# Fitting a nanobody to the toxin HicA

An exposed isoleucine on a β-strand marked this site on the toxin HicA from Candidatus Paceibacterota, offering a hydrophobic surface among charged and polar neighbours. All structures and binding outcomes described here were computational predictions, and none was measured.

Target sequence: MTKRAKRVKKLSTSPENIRFEVLDAILLEHGFICRQPSSGSSHYIYYKKKKQITVPYKRPFIKEVYIKRVRELIEDEKK

Starting nanobody: DVQLQESGGGLVQAGGSLRLSCAASGSISSMDQLGWWRQAPGKEREFVARILDDGSITLADSVKGRFTISIDSAENTLALQMNRLKPEDTAVYYCFAYNGDDYWGQGTQVTVSS

Computed backbone of the complex, before any changes:
């Protein structure tokens, strides 16, 4: 299993333990363009064609609800 | 309105190196995000490398240890140093910048022969 495939699998197996840099890399490698937050915001916006997701930055782990949304977006592309 | 222009593409043997440059009509240091994407024939655009205004760098797994992204402030250019090139690196490489709006270059062809 490649490093890329292991990283994506974590979205399902360990959704509560996903750091921002891991989620960011997954989205970038799936072709999403990242827009950094505007001044005073912690919200990263990722978009690809008609798909968009907003991810609020949080340490040490991103809130699980956003991990689930990313997982669903990526799984939807494969169908 | 920022315009981006890539250069440095070409034909290289596997194992070789190339250095891509991206010149901007505005100050590169004023961008929130700078990066490189690539697209091979018949494939979707693929992320390669990104550098943020805080200096943090992200590289795609397929290029880690081989590619380096950097900013040359004196030349006002974004660079991509590509070492140990493989045939699968063959693609059109696009410069990307973000400052509230998205900016893309027209692309430069990189071809890696075996």
């Amino acid at each position: 299993m490649t490093k890329r495939a292991k990283r994506v699998k974590k979205l399902s197996t360990s959704p509560e333990n996903i750091r921002f840099e891991v989620l960011d890399a997954i989205l970038l490698e799936h072709g999403f363009i990242c827009r950094q937050p505007s001044s005073g915001s912690s919200h990263y916006i990722y978009y690809k064609k008609k798909k968009q997701i907003t991810v609020p930055y949080k340490r040490p782990f991103i809130k699980e609800v956003y991990i689930k949304r990313v997982r669903e977006l990526i799984e939807d592309e494969k169908k | 309105d920022v315009q981006l222009q890539e250069s440095g593409g070409g034909l290289v043997q596997a194992g070789g190196s190339l250095r891509l440059s991206c010149a901007a009509s505005g100050s590169i240091s004023s961008m929130d995000q700078l990066g490189w994407w690539r697209q091979a024939p018949g494939k979707e655009r693929e992320f390669v490398a990104r550098i943020l205004d805080d200096g943090s760098i992200t590289l795609a797994d397929s290029v880690k240890g081989r590619f380096t992204i950097s900013i040359d402030s004196a030349e006002n250019t974004l660079a991509l140093q590509m070492n140990r090139l493989k045939p699968e690196d063959t693609a059109v490489y696009y410069c990307f910048a973000y400052n509230g709006d998205d900016y893309w270059g027209q692309g430069t062809q990189v071809t890696v022969s075996s």

Numbering runs sequentially along each chain, with no antibody scheme applied. In the starting model, the nanobody's Trp37, Arg45, Phe96 and Trp104 gathered around that isoleucine, Ile33. Its Phe47 and Thr58 lay against Leu28 on a target helix, while its Glu44, Arg50, Asp61 and Asp102 formed salt bridges with the toxin. Each variant was compared with the parent sequence, meaning the best design at that point.

## 1. R50K, D53M, D102H

In the nanobody's CDR2, Arg50 formed a salt bridge with target Asp24, and Asp53 grazed target Gln36. Asp102 in CDR3 paired with the toxin's Arg35 and hydrogen-bonded to its Tyr47. Together, these substitutions were expected to hurt badly. No reliable binding pose emerged, possibly because both salt bridges were disturbed.

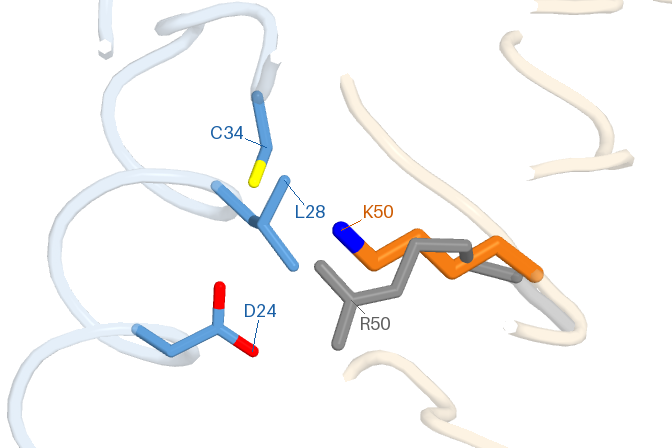
R50K overlaid on the parent pose near target Asp24, Leu28 and Cys34, with the old side chain gray, the new one orange and target residues blue. Each close-up shows one of several predicted models, with close polar atoms joined by dashes; the description keeps to bonds found in a majority of the models.

## 2. R50S, Y98H

Serine replaced the arginine paired with target Asp24, and histidine replaced the CDR3 tyrosine resting on target Arg35. This variant was expected to hurt severely, and it could not be placed with confidence. Either the lost charge or the smaller ring could have been responsible.

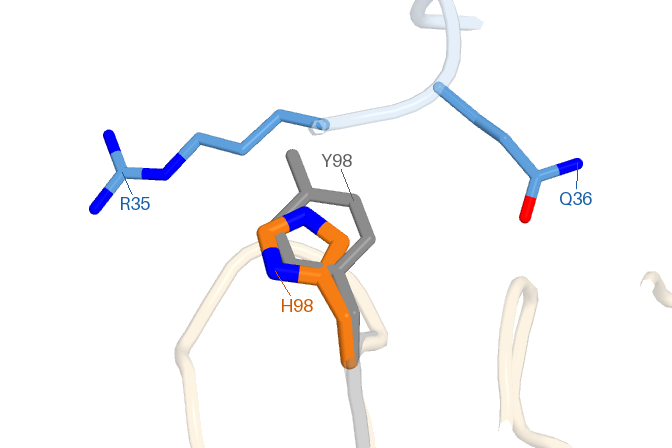
Y98H overlaid on the parent pose, beside target Arg35 and Gln36.

## 3. D32L, R50N, F96W

The nanobody's Asp32, in CDR1, only brushed target Gln36, while its Arg50 held target Asp24 and its Phe96, in CDR3, lay against target Ile33. The combination was expected to hurt greatly, leaving the pose uncertain. Asparagine cannot form a salt bridge and tryptophan may have crowded the isoleucine, but their effects were inseparable.

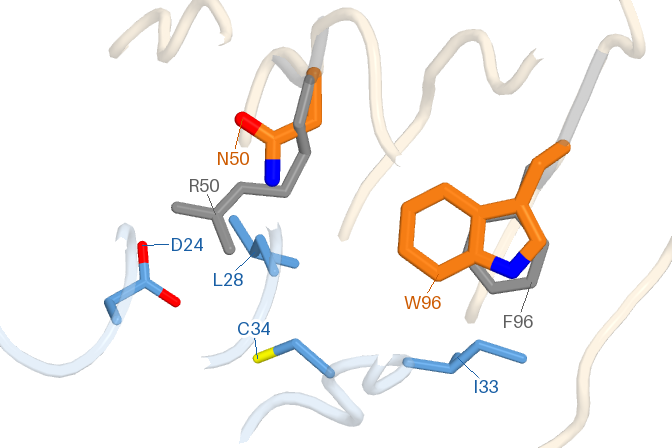
R50N and F96W on the parent pose, with target Asp24, Leu28, Ile33 and Cys34.

## 4. L52F

Leu52 in CDR2, which leaned on target Gln36, became phenylalanine. That substitution alone was expected to hurt badly. No convincing complex was predicted, suggesting that a rigid ring fitted poorly where an aliphatic side chain had sat.

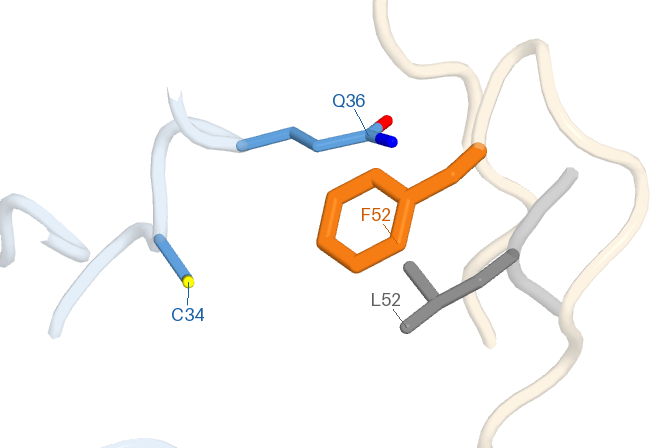
L52F beside target Cys34 and Gln36.

## 5. Q33K, L52Y, Y98H

Gln33 in CDR1 hydrogen-bonded to the backbone of target Cys34, while binder Leu52 and Tyr98 rested on target Gln36 and Arg35, respectively. Replacing them was expected to hurt severely, again without a dependable pose. A ring at position 52 was a plausible cause given L52F, although the other substitutions may have contributed.

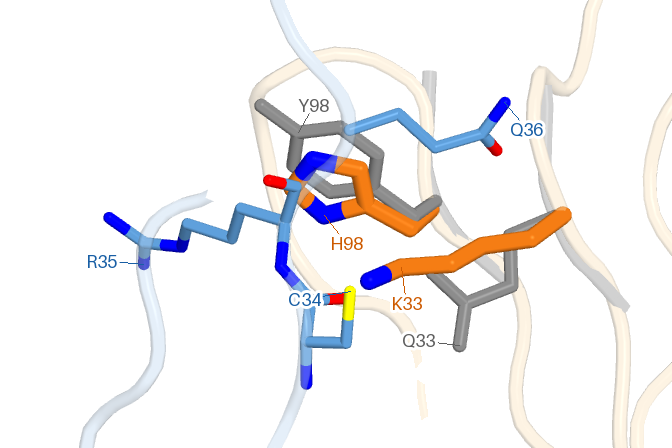
Q33K and Y98H on the parent pose, with target Cys34, Arg35 and Gln36.

## 6. D53S

Serine replaced the CDR2 aspartate that made glancing contact with target Gln36. The change was expected to help greatly, and this variant became the parent sequence. Ser53 had no persistent target contact, so the contacts did not explain the gain. Removing a carboxylate, which is costly to shield from water, may have mattered.

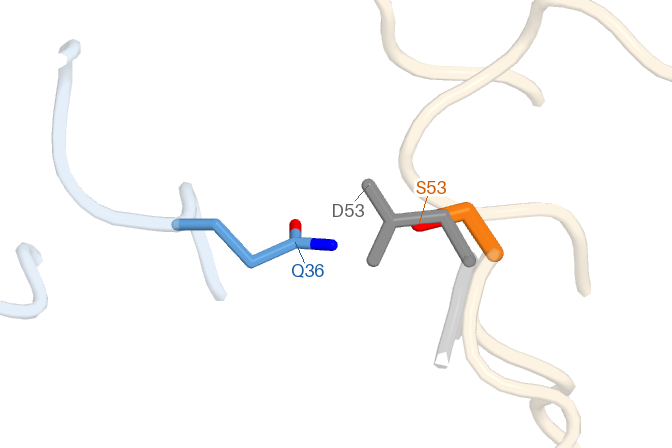
D53S near target Gln36.

## 7. L52M, S53N, D102E

In this parent, Leu52 only skimmed target Gln36, Ser53 had no steady partner, and Asp102 engaged target Arg35 and Tyr47. The substitutions were expected to help, and all were carried forward.

Met52 now packed against target Gln36, and Asn53 hydrogen-bonded to it. Glu102 lacked the Arg35 salt bridge but kept the Tyr47 contacts and reached target Ile33. Elsewhere, binder Phe47 met target Glu29 and binder Thr58 returned to target Leu28, while the framework tryptophans gave up some packing. A better fit around Gln36 was one possible reason, though no substitution was isolated.

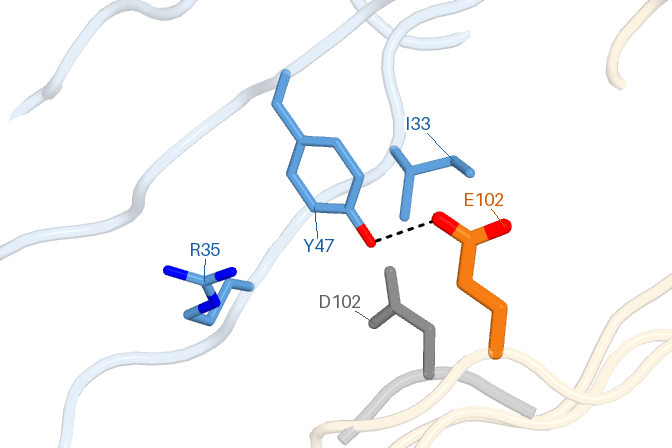
D102E with target Ile33, Arg35 and Tyr47.

## 8. Q33H, R50Y, F96Y

This variant altered the glutamine bonded to the target's Cys34 backbone, the arginine paired with its Asp24 and the phenylalanine on its Ile33. It was expected to hurt badly, and no trustworthy pose was found. Losing the salt bridge was a likely contributor, since tyrosine supplies no positive charge.

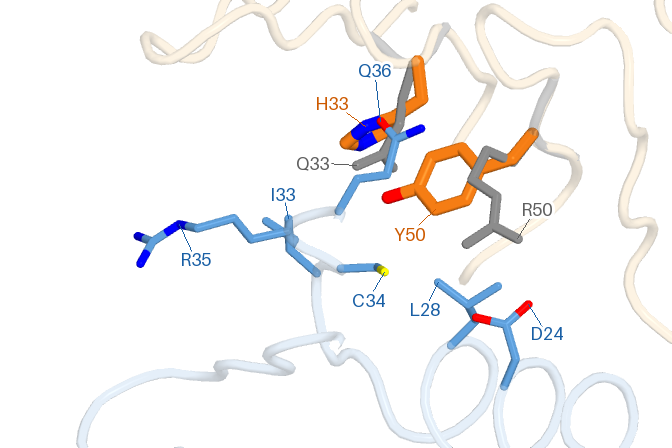
R50Y and Q33H on the parent pose, with target Asp24, Leu28 and Ile33 through Gln36.

## 9. Y98R, E102D

Within CDR3, Tyr98 lay on target Arg35, and Glu102 touched target Ile33 and Tyr47. The pair of substitutions was expected to hurt. Both new residues packed against target Tyr47 and hydrogen-bonded to it, but Arg98 put a positive charge beside Arg35, and Asp102 fell short of Ile33. Binder Asp61 also lost its hydrogen bond to the backbone of target Arg4. Repulsion and reduced reach could both have counted.

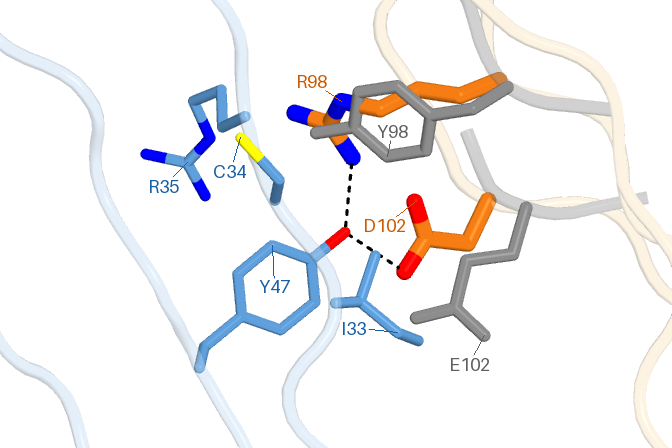
Y98R and E102D with target Ile33, Cys34, Arg35 and Tyr47.

## 10. S56F, D101R

Neither Ser56 in CDR2 nor Asp101 in CDR3 touched the target consistently. Replacing both was expected to help, and the variant became the parent sequence.

Phe56 settled against Phe20 and Glu21 on the target helix, whereas Arg101 found no steady partner. Binder Thr58 gained a hydrogen bond to target Asp24, and binder Gln33 and Met52 added packing on target Cys34 and Tyr44, respectively. The salt bridge from binder Glu44 to target Lys48 disappeared. The new aromatic contact seemed the likelier cause, although the charge reversal could have contributed.

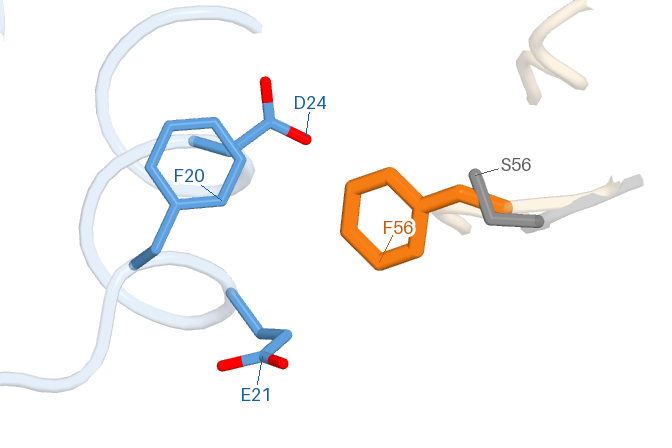
S56F with target Phe20, Glu21 and Asp24.

## 11. Y98W

Binder Tyr98, now nestled against target Ile33, Arg35 and Tyr47, was exchanged for tryptophan. This was expected to hurt severely. Trp98 retained only the Arg35 contact, suggesting that the larger ring system could not sit as tyrosine had.

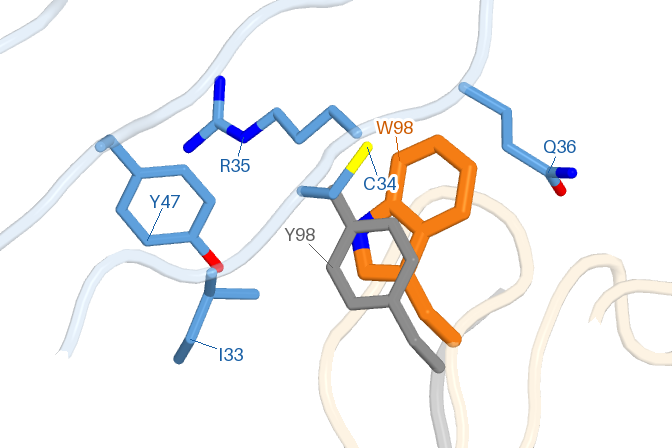
Y98W with target Ile33 through Gln36, and Tyr47.

## 12. S29L

Ser29 in CDR1, which had no lasting target contact, became leucine. The substitution was expected to make little difference, and the parent sequence was kept. Leu29 also stayed clear of the toxin, so its hydrophobic surface presumably had nothing to bury against.

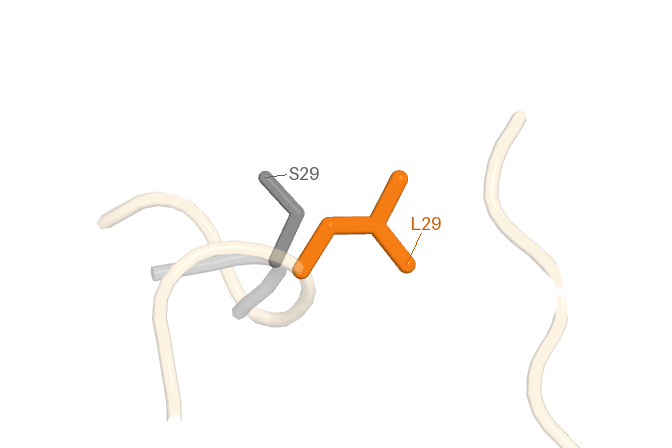
S29L, with no target residue near enough to be drawn.

## 13. D54N, I57V, Y98W

Asp54 and Ile57 in CDR2 lacked steady target partners, whereas binder Tyr98 touched the toxin's Ile33, Arg35 and Tyr47. Changing them together was expected to hurt greatly. Asn54 and Val57 gained no contacts, and Trp98 again held only Arg35. Judging by its effect alone, Y98W could have accounted for the loss.

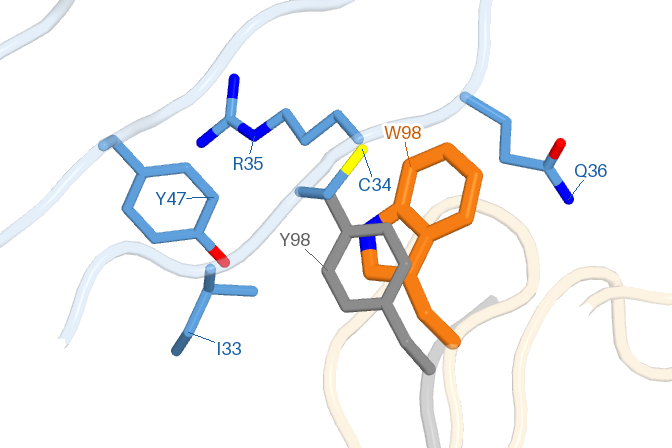
Y98W in this variant, near target Ile33, Arg35 and Tyr47.

## 14. S29L, Y98W

Leucine again replaced the unengaged CDR1 serine, and tryptophan the tyrosine lying on target Ile33, Arg35 and Tyr47. The pairing was expected to hurt, though less than Y98W alone.

Leu29 remained unengaged, and Trp98 touched only Arg35. CDR2 lost packing on target Phe20 and Tyr44 and a hydrogen bond to target Gln36, while binder Glu44 regained target Lys48. These shifts did not clearly explain the milder penalty.

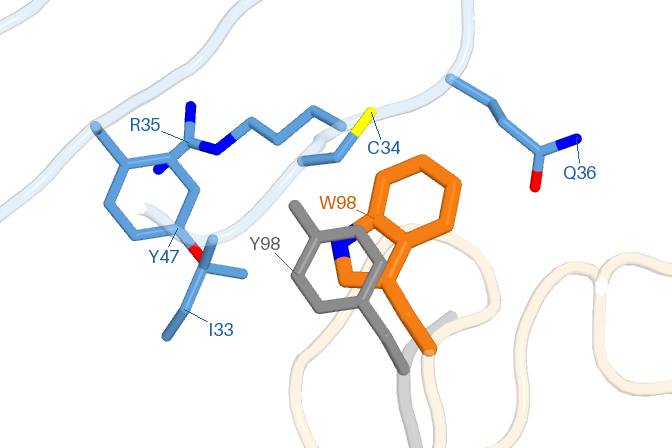
Y98W among target Ile33, Cys34, Arg35, Gln36 and Tyr47.

## 15. N53D, Y98T

Binder Asn53 hydrogen-bonded to target Gln36, and binder Tyr98 spanned target Ile33, Arg35 and Tyr47. Substituting both was expected to hurt badly. Asp53 kept the hydrogen bond, but Thr98 merely grazed target Cys34. Lost ring packing probably mattered, as might the return of the charge that D53S had removed.

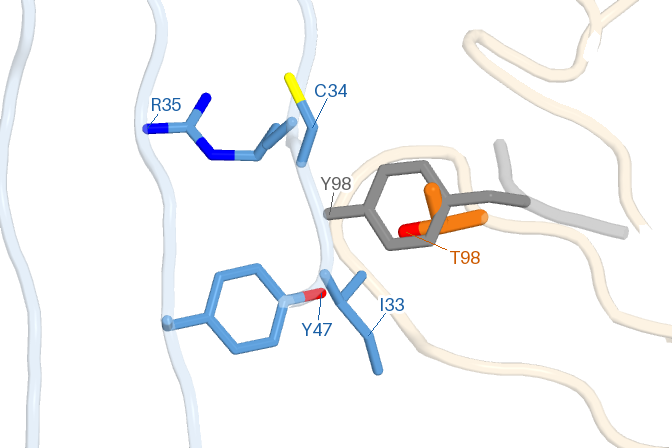
Y98T with target Ile33, Cys34, Arg35 and Tyr47.

## 16. F96M

Methionine replaced the CDR3 phenylalanine that pressed on target Ile33. By itself, this was expected to hurt severely. Met96 made no stable target contact, implying that the position needed the flat, rigid ring as well as hydrophobicity.

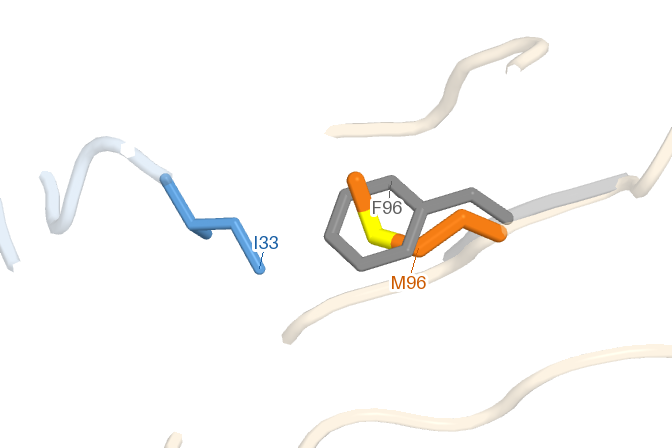
F96M beside target Ile33.

## 17. R50P, L59W

In CDR2, Arg50 paired with target Asp24, and Leu59 just reached target Glu29. The variant was expected to hurt greatly, and its pose was unresolved. Proline removed the charge and may have distorted the backbone, while the tryptophan's share remained unknown.

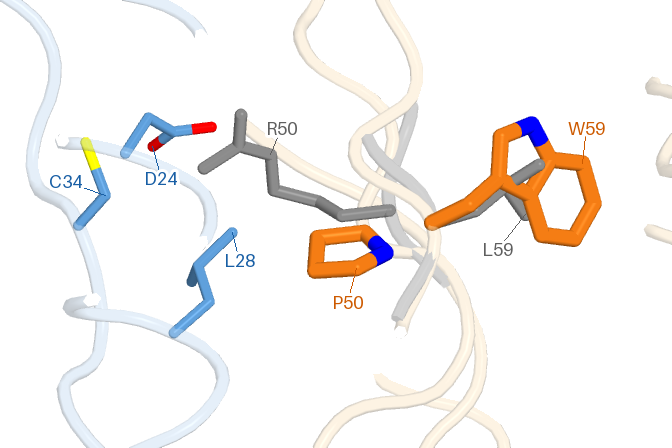
R50P and L59W on the parent pose, with target Asp24, Leu28 and Cys34.

## 18. R50K, Y98R

Lysine replaced the arginine bridging to target Asp24, and arginine replaced the tyrosine on target Ile33, Arg35 and Tyr47. These changes were expected to hurt badly, and no reliable complex emerged. Lysine may have lacked arginine's reach and hydrogen-bonding geometry, and Arg98 may have been repelled by target Arg35.

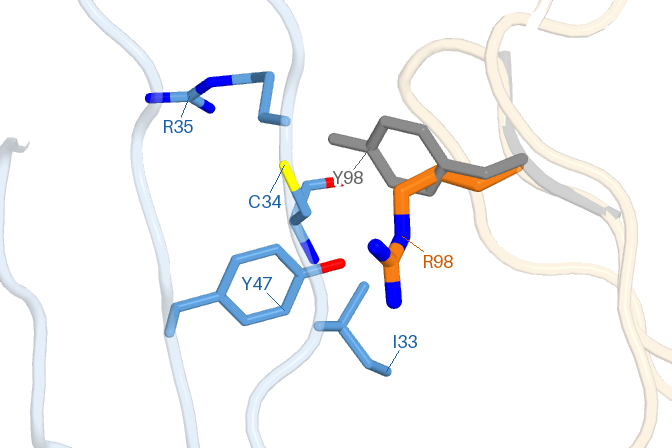
Y98R on the parent pose, with target Ile33, Cys34, Arg35 and Tyr47.

## What the predictions favored

The best design was variant 10, which carried L52M, D53N, S56F, D101R and D102E relative to the start. Together these were expected to help greatly, and the interface was predicted with confidence.

Final nanobody: DVQLQESGGGLVQAGGSLRLSCAASGSISSMDQLGWWRQAPGKEREFVARIMNDGFITLADSVKGRFTISIDSAENTLALQMNRLKPEDTAVYYCFAYNGREYWGQGTQVTVSS

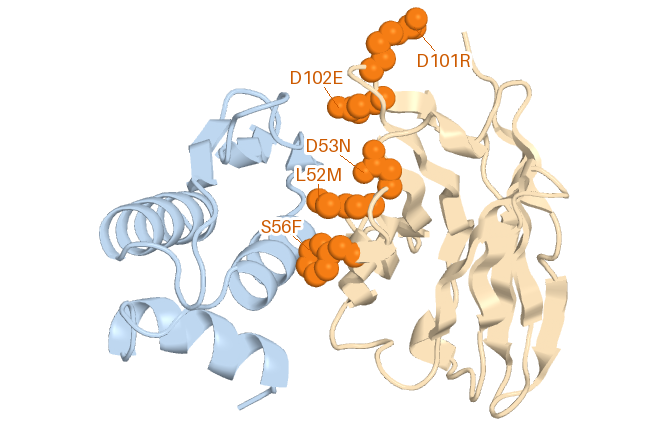
The whole final complex, with the target pale blue, the binder pale orange and side chains that differ from the start as orange spheres.

The predictions favored aromatic side chains of the right size around target Ile33: phenylalanine at binder position 96 and tyrosine at 98, supported by framework Trp37. They also favored keeping Arg50 opposite target Asp24. Every variant that replaced it lost a reliable pose, although it was never changed alone.

Around that core, the preferred design used Gln33, a flexible Met52 and a neutral, polar Asn53 against the target's Cys34 and Gln36 region. It also placed Phe56 on target Phe20 and Glu21, and Glu102 on target Tyr47. These choices were less certain, because they were examined only in combinations.

The models argued most directly against aspartate at binder position 53, phenylalanine at 52, methionine at 96 and tryptophan at 98. With less certainty, they also disfavored a small or positively charged residue at 98, next to target Arg35.